# An antibody Fv against a Corynebacterium helix-turn-helix protein

We start with an antibody Fv sitting across the helices and a connecting loop of a helix-turn-helix domain-containing protein from Corynebacterium.

Target sequence: MSKRTKRQYSFDTKMEILRRHKAGELKSDLAKEYGLSSPALINHWVWQVNKGGPDALRPKPKGRPKGSARPAPVTEEDK

Starting design: VH: QVQLQESGPGLVAPSQSLSITCTVSGFSLTSIGVNWVRQPPGKGLEWLGMISLKGHTEYNSALKSRLSISKDNSKSQVFLKMNSLHTDDTARYYCARNGMNFFDYWGQGTTVTVSS VL: DIVLTQSPASLSASVGETVTITCRASGNIFEILAWYQQKQGKSPQLLVYYADNLADGVPSRFSGSGSGTQYSLKINSLQPDDFGSYYCQHDLDYYTFGGGTKLEIK

Backbone model:
Amino acid sequence: MSKRTKRQYSFDTKMEILRRHKAGELKSDLAKEYGLSSPALINHWVWQVNKGGPDALRPKPKGRPKGSARPAPVTEEDK
Amino acid sequence: QVQLQESGPGLVAPSQSLSITCTVSGFSLTSIGVNWVRQPPGKGLEWLGMISLKGHTEYNSALKSRLSISKDNSKSQVFLKMNSLHTDDTARYYCARNGMNFFDYWGQGTTVTVSS
Amino acid sequence: DIVLTQSPASLSASVGETVTITCRASGNIFEILAWYQQKQGKSPQLLVYYADNLADGVPSRFSGSGSGTQYSLKINSLQPDDFGSYYCQHDLDYYTFGGGTKLEIK
């Protein structure tokens, strides 16, 4: 039972969470509502937007070999 | 123009409770959360807790058992209550508006002295 | 829990000198770090956010830098108005401040 698939969140979902966080909603509440493993994911998304603008949250159009694209990477385990 | 102003009791006896009011203007408490911070004389800043636009609270874990934060949106007021005061709770108490991962506006602070 | 450790705790310097204050985090904070300046008898004021962005109205002789666990605030050409205390701050589950650095006139 080996492999755990990383949870993926759409661009629209990430942007909505960041909008609500900017408005002052608690990261812990947002994490519970959206099923995030940790509020720290929201900090990671803030960091990504700070570095590369909102487009940094989009899934990459090219993934690995063979047209098996993965969404743009925020992984809960990397926190 | 965004402003925050704290009003507190000044002098309080040990073992009693502290109540401080933060009155805000220039923004709505239904739109932006507020944080509480204290600073003992000659010492650093200590975050106490916050209340979100939705009325949900988070607290400094070291103080959580003694703290309660609430608000009245219609009066534009945020309230801090701290129970079981010690002389170590002597400090200047601030409220500050929540920014995105920082505090963009601060009140002037109010000094509370805990002494017999 | 993230712990922020500032150094030095106090620093004496002369007008015109360049000084650097550091803030170290107990874990990666992804540049989610703010700096505040507190002048004697005044409330703290935001100086830097997201590690290296100056708040509005802050003179360009201030600069923030860092990544991962190590962050710095640099003040070039120190002015009399720069003396006071400096605090770093991070937000994860809740806000935490560094212990502060007091910058005094030599």
């Amino acid at each position: 039972m080996s492999k755990r698939t990383k949870r993926q969140y759409s661009f629209d979902t990430k942007m909505e969470i960041l909008r609500r966080h900017k408005a002052g909603e608690l990261k812990s509440d947002l994490a519970k509502e959206y099923g995030l493993s940790s509020p720290a994911l929201i900090n990671h998304w803030v960091w990504q937007v700070n570095k590369g603008g909102p487009d940094a949250l989009r899934p990459k159009p090219k993934g690995r070999p063979k047209g098996s694209a993965r969404p743009a990477p925020v992984t809960e385990e990397d926190k | 123009q965004v402003q925050l102003q704290e009003s507190g009791p000044g002098l309080v006896a040990p073992s009693q409770s502290l109540s401080i009011t933060c009155t805000v203007s220039g923004f709505s408490l239904t739109s932006i959360g507020v944080n509480w911070v204290r600073q003992p004389p000659g010492k650093g800043l200590e975050w106490l807790g916050m209340i979100s636009l939705k009325g949900h609270t988070e607290y400094n874990s070291a103080l959580k058992s003694r703290l309660s934060i609430s608000k009245d949106n219609s009066k534009s007021q945020v309230f801090l209550k701290m129970n079981s005061l010690h002389t170590d709770d002597t400090a200047r108490y601030y409220c500050a508006r929540n920014g995105m991962n920082f505090f963009d506006y601060w009140g002037q602070g109010t000094t509370v002295t805990v002494s017999s | 829990d993230i712990v922020l450790t500032q150094s030095p705790a106090s620093l004496s310097a002369s007008v015109g000198e360049t000084v650097t204050i550091t803030c170290r985090a107990s874990g990666n904070i992804f540049e989610i770090l703010a700096w505040y300046q507190q002048k004697q008898g005044k409330s703290p004021q935001l100086l830097v956010y997201y590690a290296d962005n100056l708040a509005d109205g802050v003179p360009s002789r201030f600069s923030g830098s860092g990544s991962g666990t190590q962050y710095s605030l640099k003040i070039n050409s120190l002015q009399p108005d720069d003396f006071g205390s400096y605090y770093c701050q991070h937000d994860l589950d809740y806000y935490t401040f560094g212990g502060g650095t007091k910058l005094e006139i030599k």

The structures and outcomes you will see are all computed, not measured. Numbering runs sequentially along each chain, and antibody residues are marked heavy or light.

The heavy chain's CDR-H2 covers the target from Ala23 to Asp29, including the loop at Gly24 to Leu26, while CDR-H3 reaches His21, Lys22 and Val46. The light chain lies along the target helix from Ala40 to Lys51 and also holds Lys27. This design is our first lead.

## Light Phe30 to Trp, light Asn53 to Arg

This candidate is predicted to outperform the current lead. In CDR-L1, Phe packs against target Trp47, and the broader Trp ring adds His44. In CDR-L2, Asn only grazes target Asn50, whereas the longer Arg lies against it and hydrogen-bonds to its backbone. Either could explain the gain, and we carry both forward.

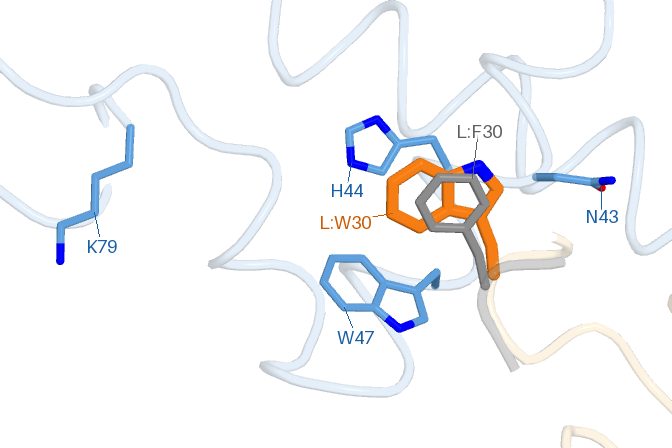
Light Phe30 to Trp near target Asn43, His44 and Trp47, with the old side chain gray, the new one orange and the target blue. Each close-up shows one of several predicted models, with close polar atoms joined by dashes; the text goes by what most predictions agree on, which may be fewer bonds.

## Heavy Met100 to Ser

Modelled engagement of the target falls with this substitution. Met in CDR-H3 rests against target His21, Lys22 and Val46, while Ser just brushes Lys22 and seems too short to span the site. Light Asp91 also loses its backbone hydrogen bond to target Asn43. We keep Met.

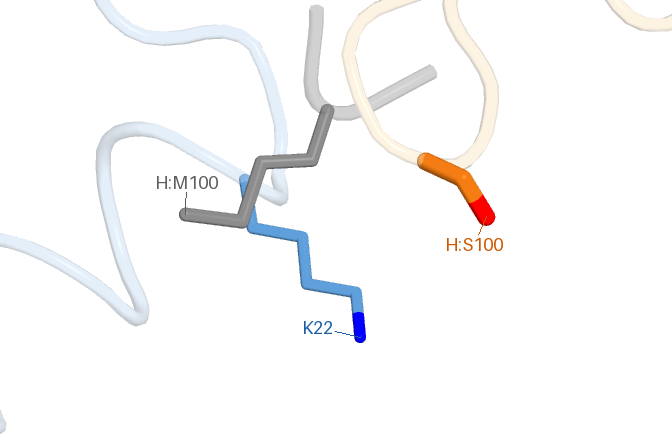
Heavy Met100 to Ser beside target Lys22, with the old binder laid onto the new pose.

## Heavy Ser31 to Thr, light Ile32 to Pro

We class this pair as strongly affinity-reducing in prediction. Heavy 31 hardly meets target Ala23 either way. Light Ile32 packs on target Asn43 and Val46, but Pro keeps only Asn43 and may constrain CDR-L1. Pro is the likelier cause, though it is not tested alone.

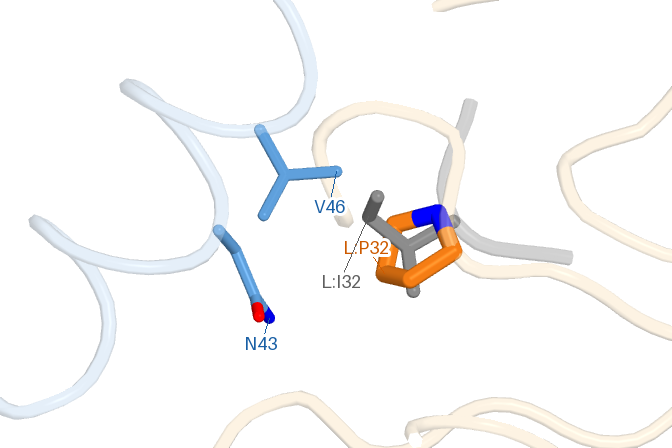
Light Ile32 to Pro beside target Asn43 and Val46.

## Heavy His56 to Glu, heavy Met100 to Tyr

This candidate is predicted to fall far behind the current lead. His hydrogen-bonds to target Asp29, and Glu replaces that bond with a neighboring negative charge. Tyr at heavy 100, like Ser, only skims target Lys22, so bulk alone does not appear to replace flexible Met. Both changes plausibly hurt.

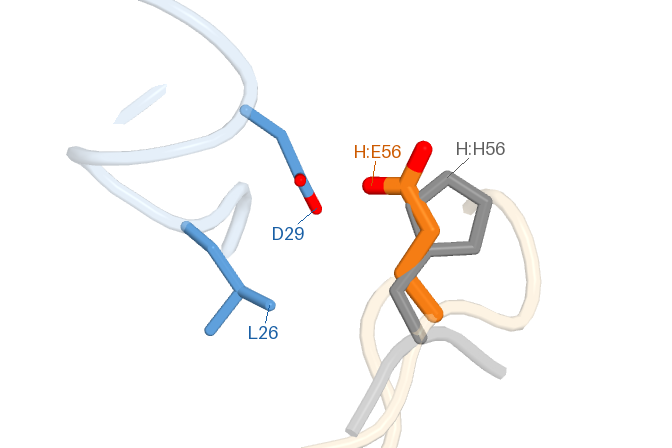
Heavy His56 to Glu near target Leu26 and Asp29.

## Light His90 to Arg, light Leu92 to Phe

Predicted engagement is reduced by these CDR-L3 substitutions. His is in slight contact with target Asn43, and Arg finds no steady partner. Phe packs on Asn43 but gives up Leu's contact with target Ala40 and its backbone hydrogen bond to Lys27. Light Asp93 picks up Lys27, yet heavy Met100 loses target His21 and Lys22, suggesting a shift across the interface.

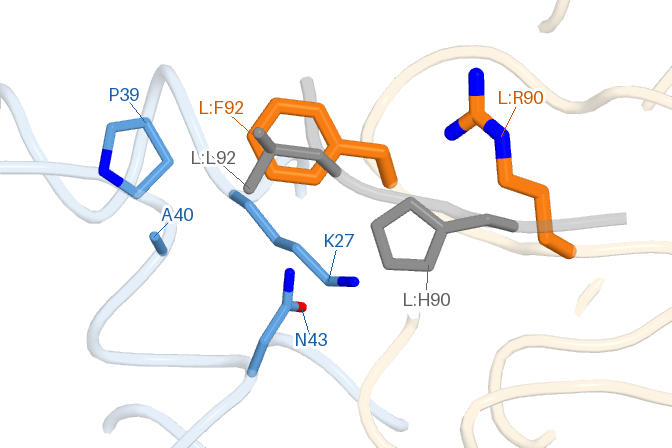
Light Leu92 to Phe and light His90 to Arg near target Lys27, Pro39, Ala40 and Asn43.

## Heavy Met50 to Gln

This substitution counts as affinity-enhancing in the model. Both side chains pack against target Leu26 from CDR-H2, the new one being similar in length but more polar. The only other change is that heavy Met100 loses target Val46, so the contacts do not explain the gain. Gln joins the lead.

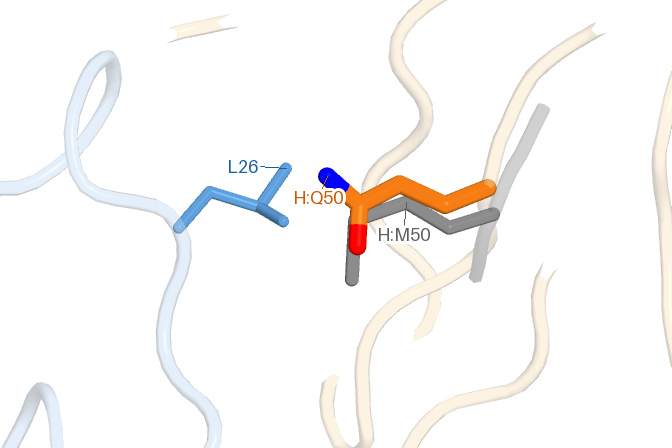
Heavy Met50 to Gln beside target Leu26.

## Heavy Lys54 to Asn, light Glu31 to Trp

We predict that this candidate badly underperforms the current lead, and it has no reliable modelled pose. In the lead, heavy Lys54 forms a salt bridge with target Glu25. Light Glu31 forms one with target Lys51 and hydrogen-bonds to Trp47. Removing both charges may cost two anchors, but we cannot apportion the loss.

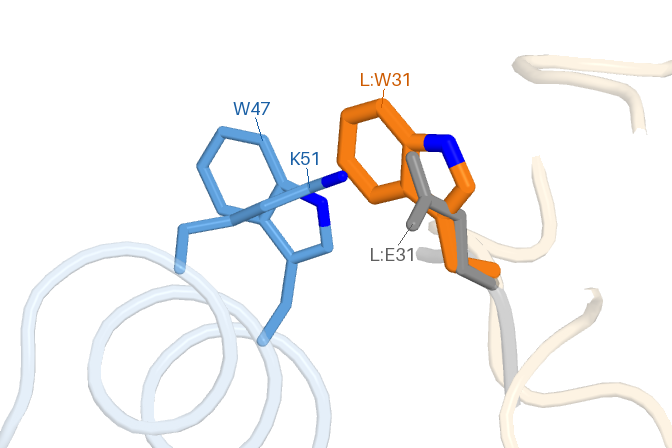
Light Glu31 to Trp near target Trp47 and Lys51, with the variant laid onto the earlier design's pose.

## Heavy Lys54 to Arg, heavy Glu58 to Phe

Computed engagement drops sharply, and again the pose is uncertain. Arg keeps the positive charge that pairs with target Glu25, but brings a larger group near the like-charged Arg20. Phe cannot make Glu's side-chain hydrogen bond to target Ser28. Either could be responsible.

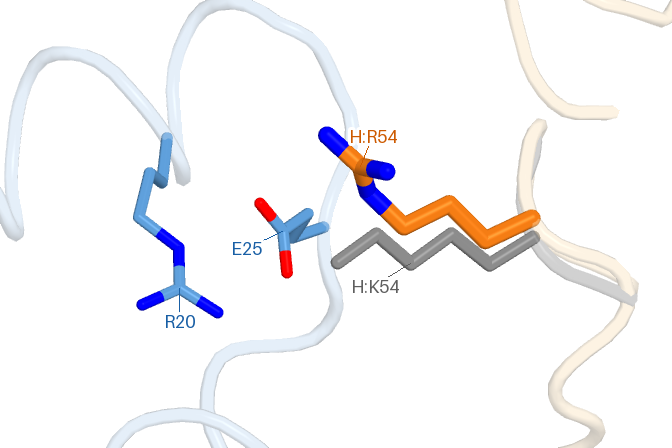
Heavy Lys54 to Arg near target Arg20 and Glu25, with the variant laid onto the earlier design's pose.

## Heavy His56 to Met, light Ile32 to Phe

The prediction here is strongly affinity-reducing. Met still touches target Asp29, but without His's hydrogen bond. Phe keeps Ile's contacts with target Asn43 and Val46, yet light Glu31 stops packing on target Trp47 and light Asp91 loses its salt bridge to target Lys27. The larger ring may be crowding its neighbors.

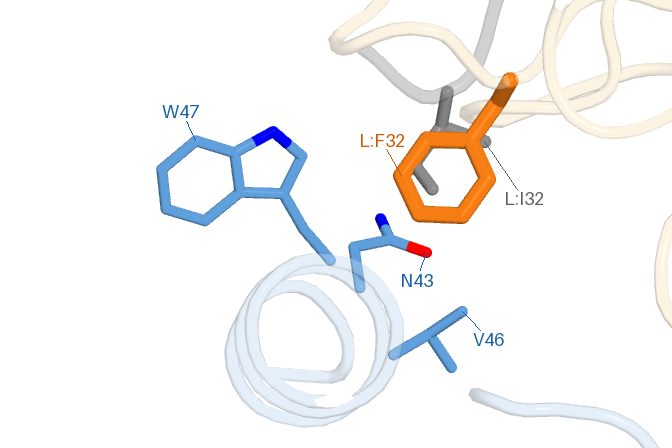
Light Ile32 to Phe near target Asn43, Val46 and Trp47.

## Light Tyr50 to Phe, light Asp93 to Asn

This candidate is predicted to roughly match the current lead. Phe packs on target Val46 and Asn50 just as Tyr does, so the hydroxyl looks dispensable. Asn loosens Asp's contact with target Pro39, while heavy Met100 regains target Val46. We leave the lead unchanged.

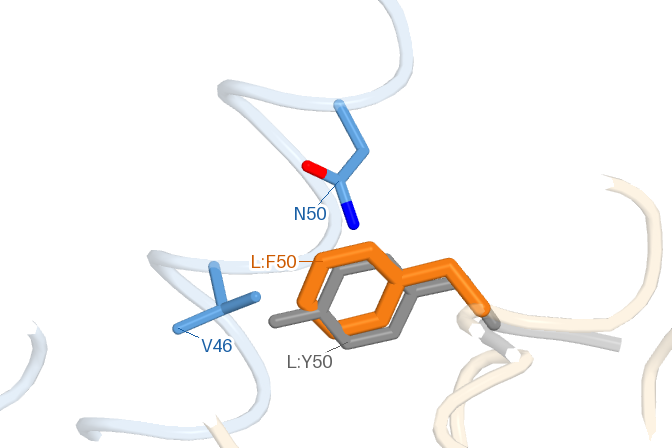
Light Tyr50 to Phe beside target Val46 and Asn50.

## Heavy Leu53 to Ile

Modelled engagement stays comparable. Leu covers target Ala23, Gly24 and Glu25, and Ile, which branches closer to the backbone, keeps the last two. This site seems to tolerate some reshaping of a nonpolar side chain. Leu stays.

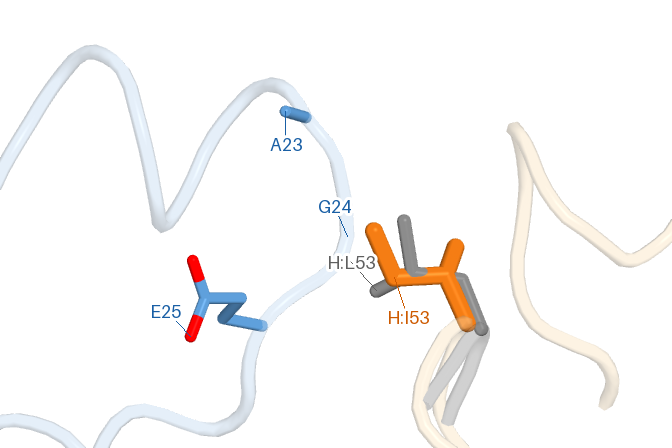
Heavy Leu53 to Ile near target Ala23, Gly24 and Glu25.

## Heavy Ser31 to Lys

We class this one as affinity-neutral in prediction. Ser and Lys both only graze target Ala23, so this CDR-H1 position probably lies at the margin. That supports our earlier suspicion of light Pro32 over heavy Thr31. We keep Ser.

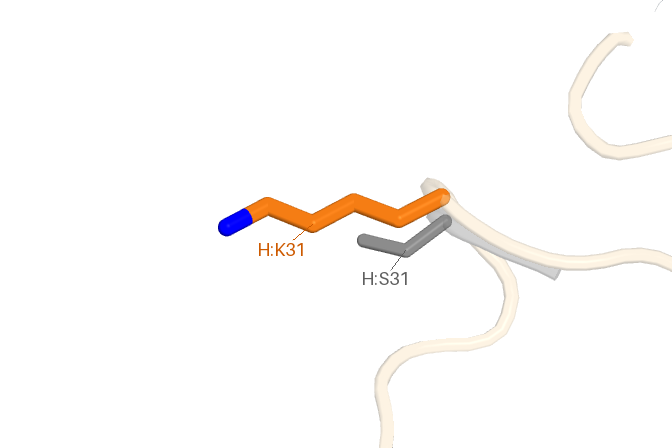
Heavy Ser31 to Lys, with no target residue close enough to be drawn.

## Heavy Asn101 to Ala

This candidate is expected to underperform the current lead. Asn hydrogen-bonds to target His21, which Ala's methyl group cannot do. Heavy Met100 also loses target Lys22, and light Asp91 loses its backbone bond to target Asn43. Asn may therefore steady its surroundings as well.

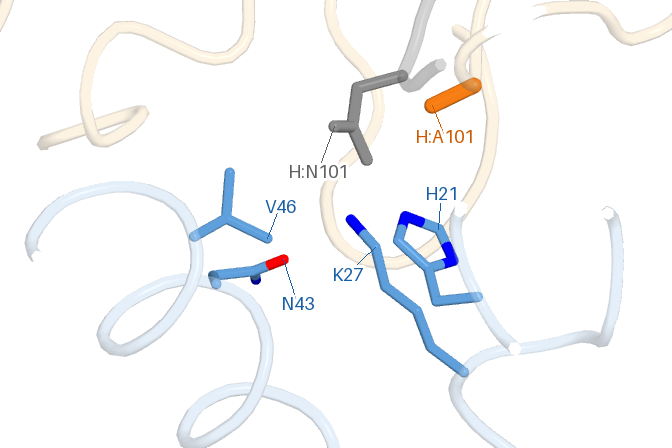
Heavy Asn101 to Ala near target His21, Lys27, Asn43 and Val46.

## Light Arg53 to Asn, light Asp91 to Phe

Predicted engagement declines. Returning to Asn gives up Arg's hold on target Asn50. Phe keeps a backbone hydrogen bond to target Lys27 and packs against it, but loses Asp's salt bridge there and the backbone bond to Asn43. Both substitutions remove polar interactions, and we cannot separate their costs.

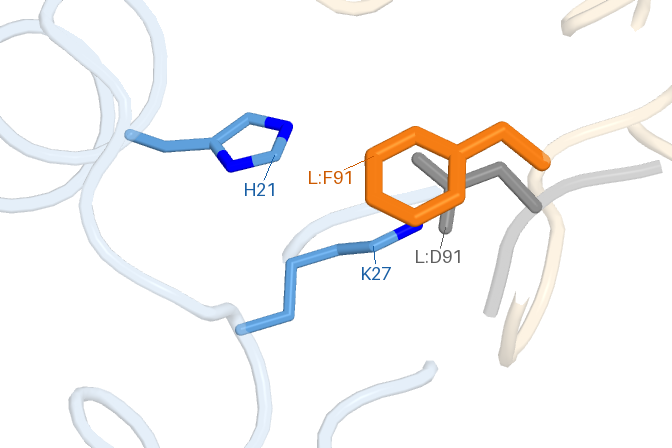
Light Asp91 to Phe near target His21 and Lys27.

## Heavy Leu53 to Phe, heavy Glu58 to Asp

This pair comes out as affinity-enhancing in the model. Phe covers target Ala23 to Glu25 as Leu does, perhaps more snugly with its flat ring. The shorter Asp gives up packing on target Leu26 but keeps the hydrogen bond to Ser28, which light Asp93 now touches too. We carry both forward, crediting neither alone.

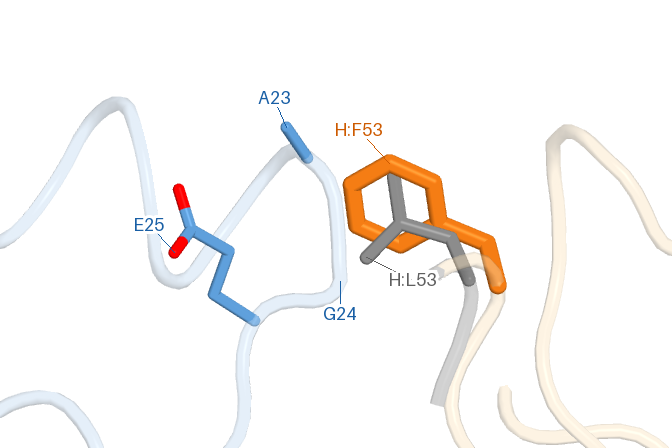
Heavy Leu53 to Phe near target Ala23, Gly24 and Glu25.

## Heavy Asp58 to Gly

This candidate is predicted to trail the current lead by a wide margin. Gly loses the hydrogen bond to target Ser28 and scarcely reaches Leu26, while light Trp30 loses a contact with target Asn43. The bond that Glu and Asp share looks important, though Gly may also loosen the backbone.

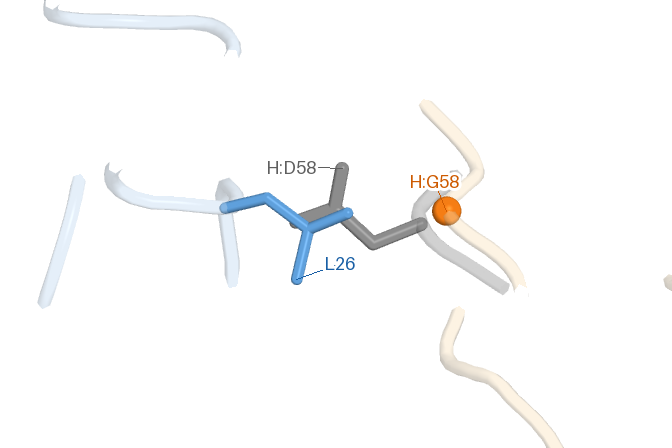
Heavy Asp58 to Gly near target Leu26, with the old binder laid onto the new pose.

## Heavy Phe53 to Tyr

Computed engagement is reduced. Both rings cover target Ala23, Gly24 and Glu25, so the contacts offer no explanation. Since nonpolar Leu, Ile and Phe are all accommodated, the added hydroxyl may be poorly placed. Phe stays.

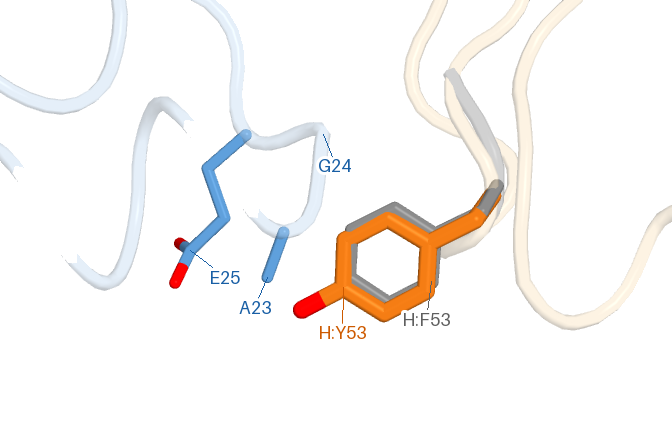
Heavy Phe53 to Tyr near target Ala23, Gly24 and Glu25.

## The final design and what this target wants

Our best design carries heavy Gln50, Phe53 and Asp58 with light Trp30 and Arg53. It is predicted to bind far better than the start, with a confidently modelled interface.

Final design: VH: QVQLQESGPGLVAPSQSLSITCTVSGFSLTSIGVNWVRQPPGKGLEWLGQISFKGHTDYNSALKSRLSISKDNSKSQVFLKMNSLHTDDTARYYCARNGMNFFDYWGQGTTVTVSS VL: DIVLTQSPASLSASVGETVTITCRASGNIWEILAWYQQKQGKSPQLLVYYADRLADGVPSRFSGSGSGTQYSLKINSLQPDDFGSYYCQHDLDYYTFGGGTKLEIK

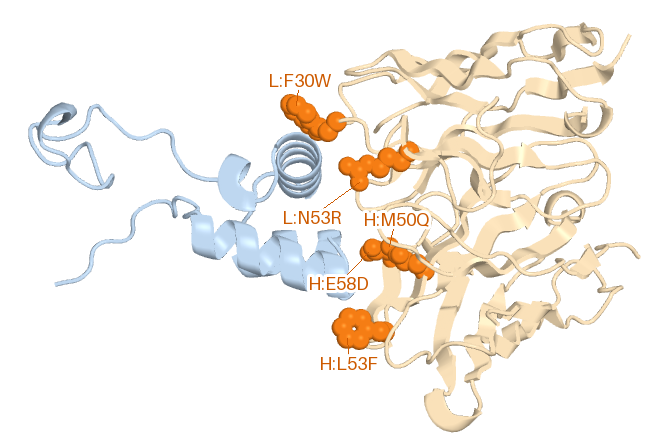
The whole final complex, with the target pale blue, the binder pale orange and side chains that differ from the start as orange spheres.

On the heavy chain, the predictions favor a nonpolar side chain at 53 over the target loop, Gln at 50 against target Leu26, and a short acid at 58 bonding to target Ser28. They also favor flexible Met at 100 and hydrogen-bonding Asn at 101, both against target His21.

The remaining preferences rest on paired substitutions and are less certain. Along the target helix, they point to light Trp30, Ile32 and Arg53, with either Tyr or Phe at light 50. They support keeping light Leu92 and the polar pairings: heavy Lys54 with target Glu25, heavy His56 with target Asp29, light Glu31 with target Lys51, and light Asp91 with target Lys27.

The predictions discourage Ser or Tyr at heavy 100, Tyr at heavy 53, and stripping the polar group from heavy 58 or 101. More tentatively, they warn against Pro or Phe at light 32, an acid facing target Asp29, and trading salt bridges for aromatic bulk.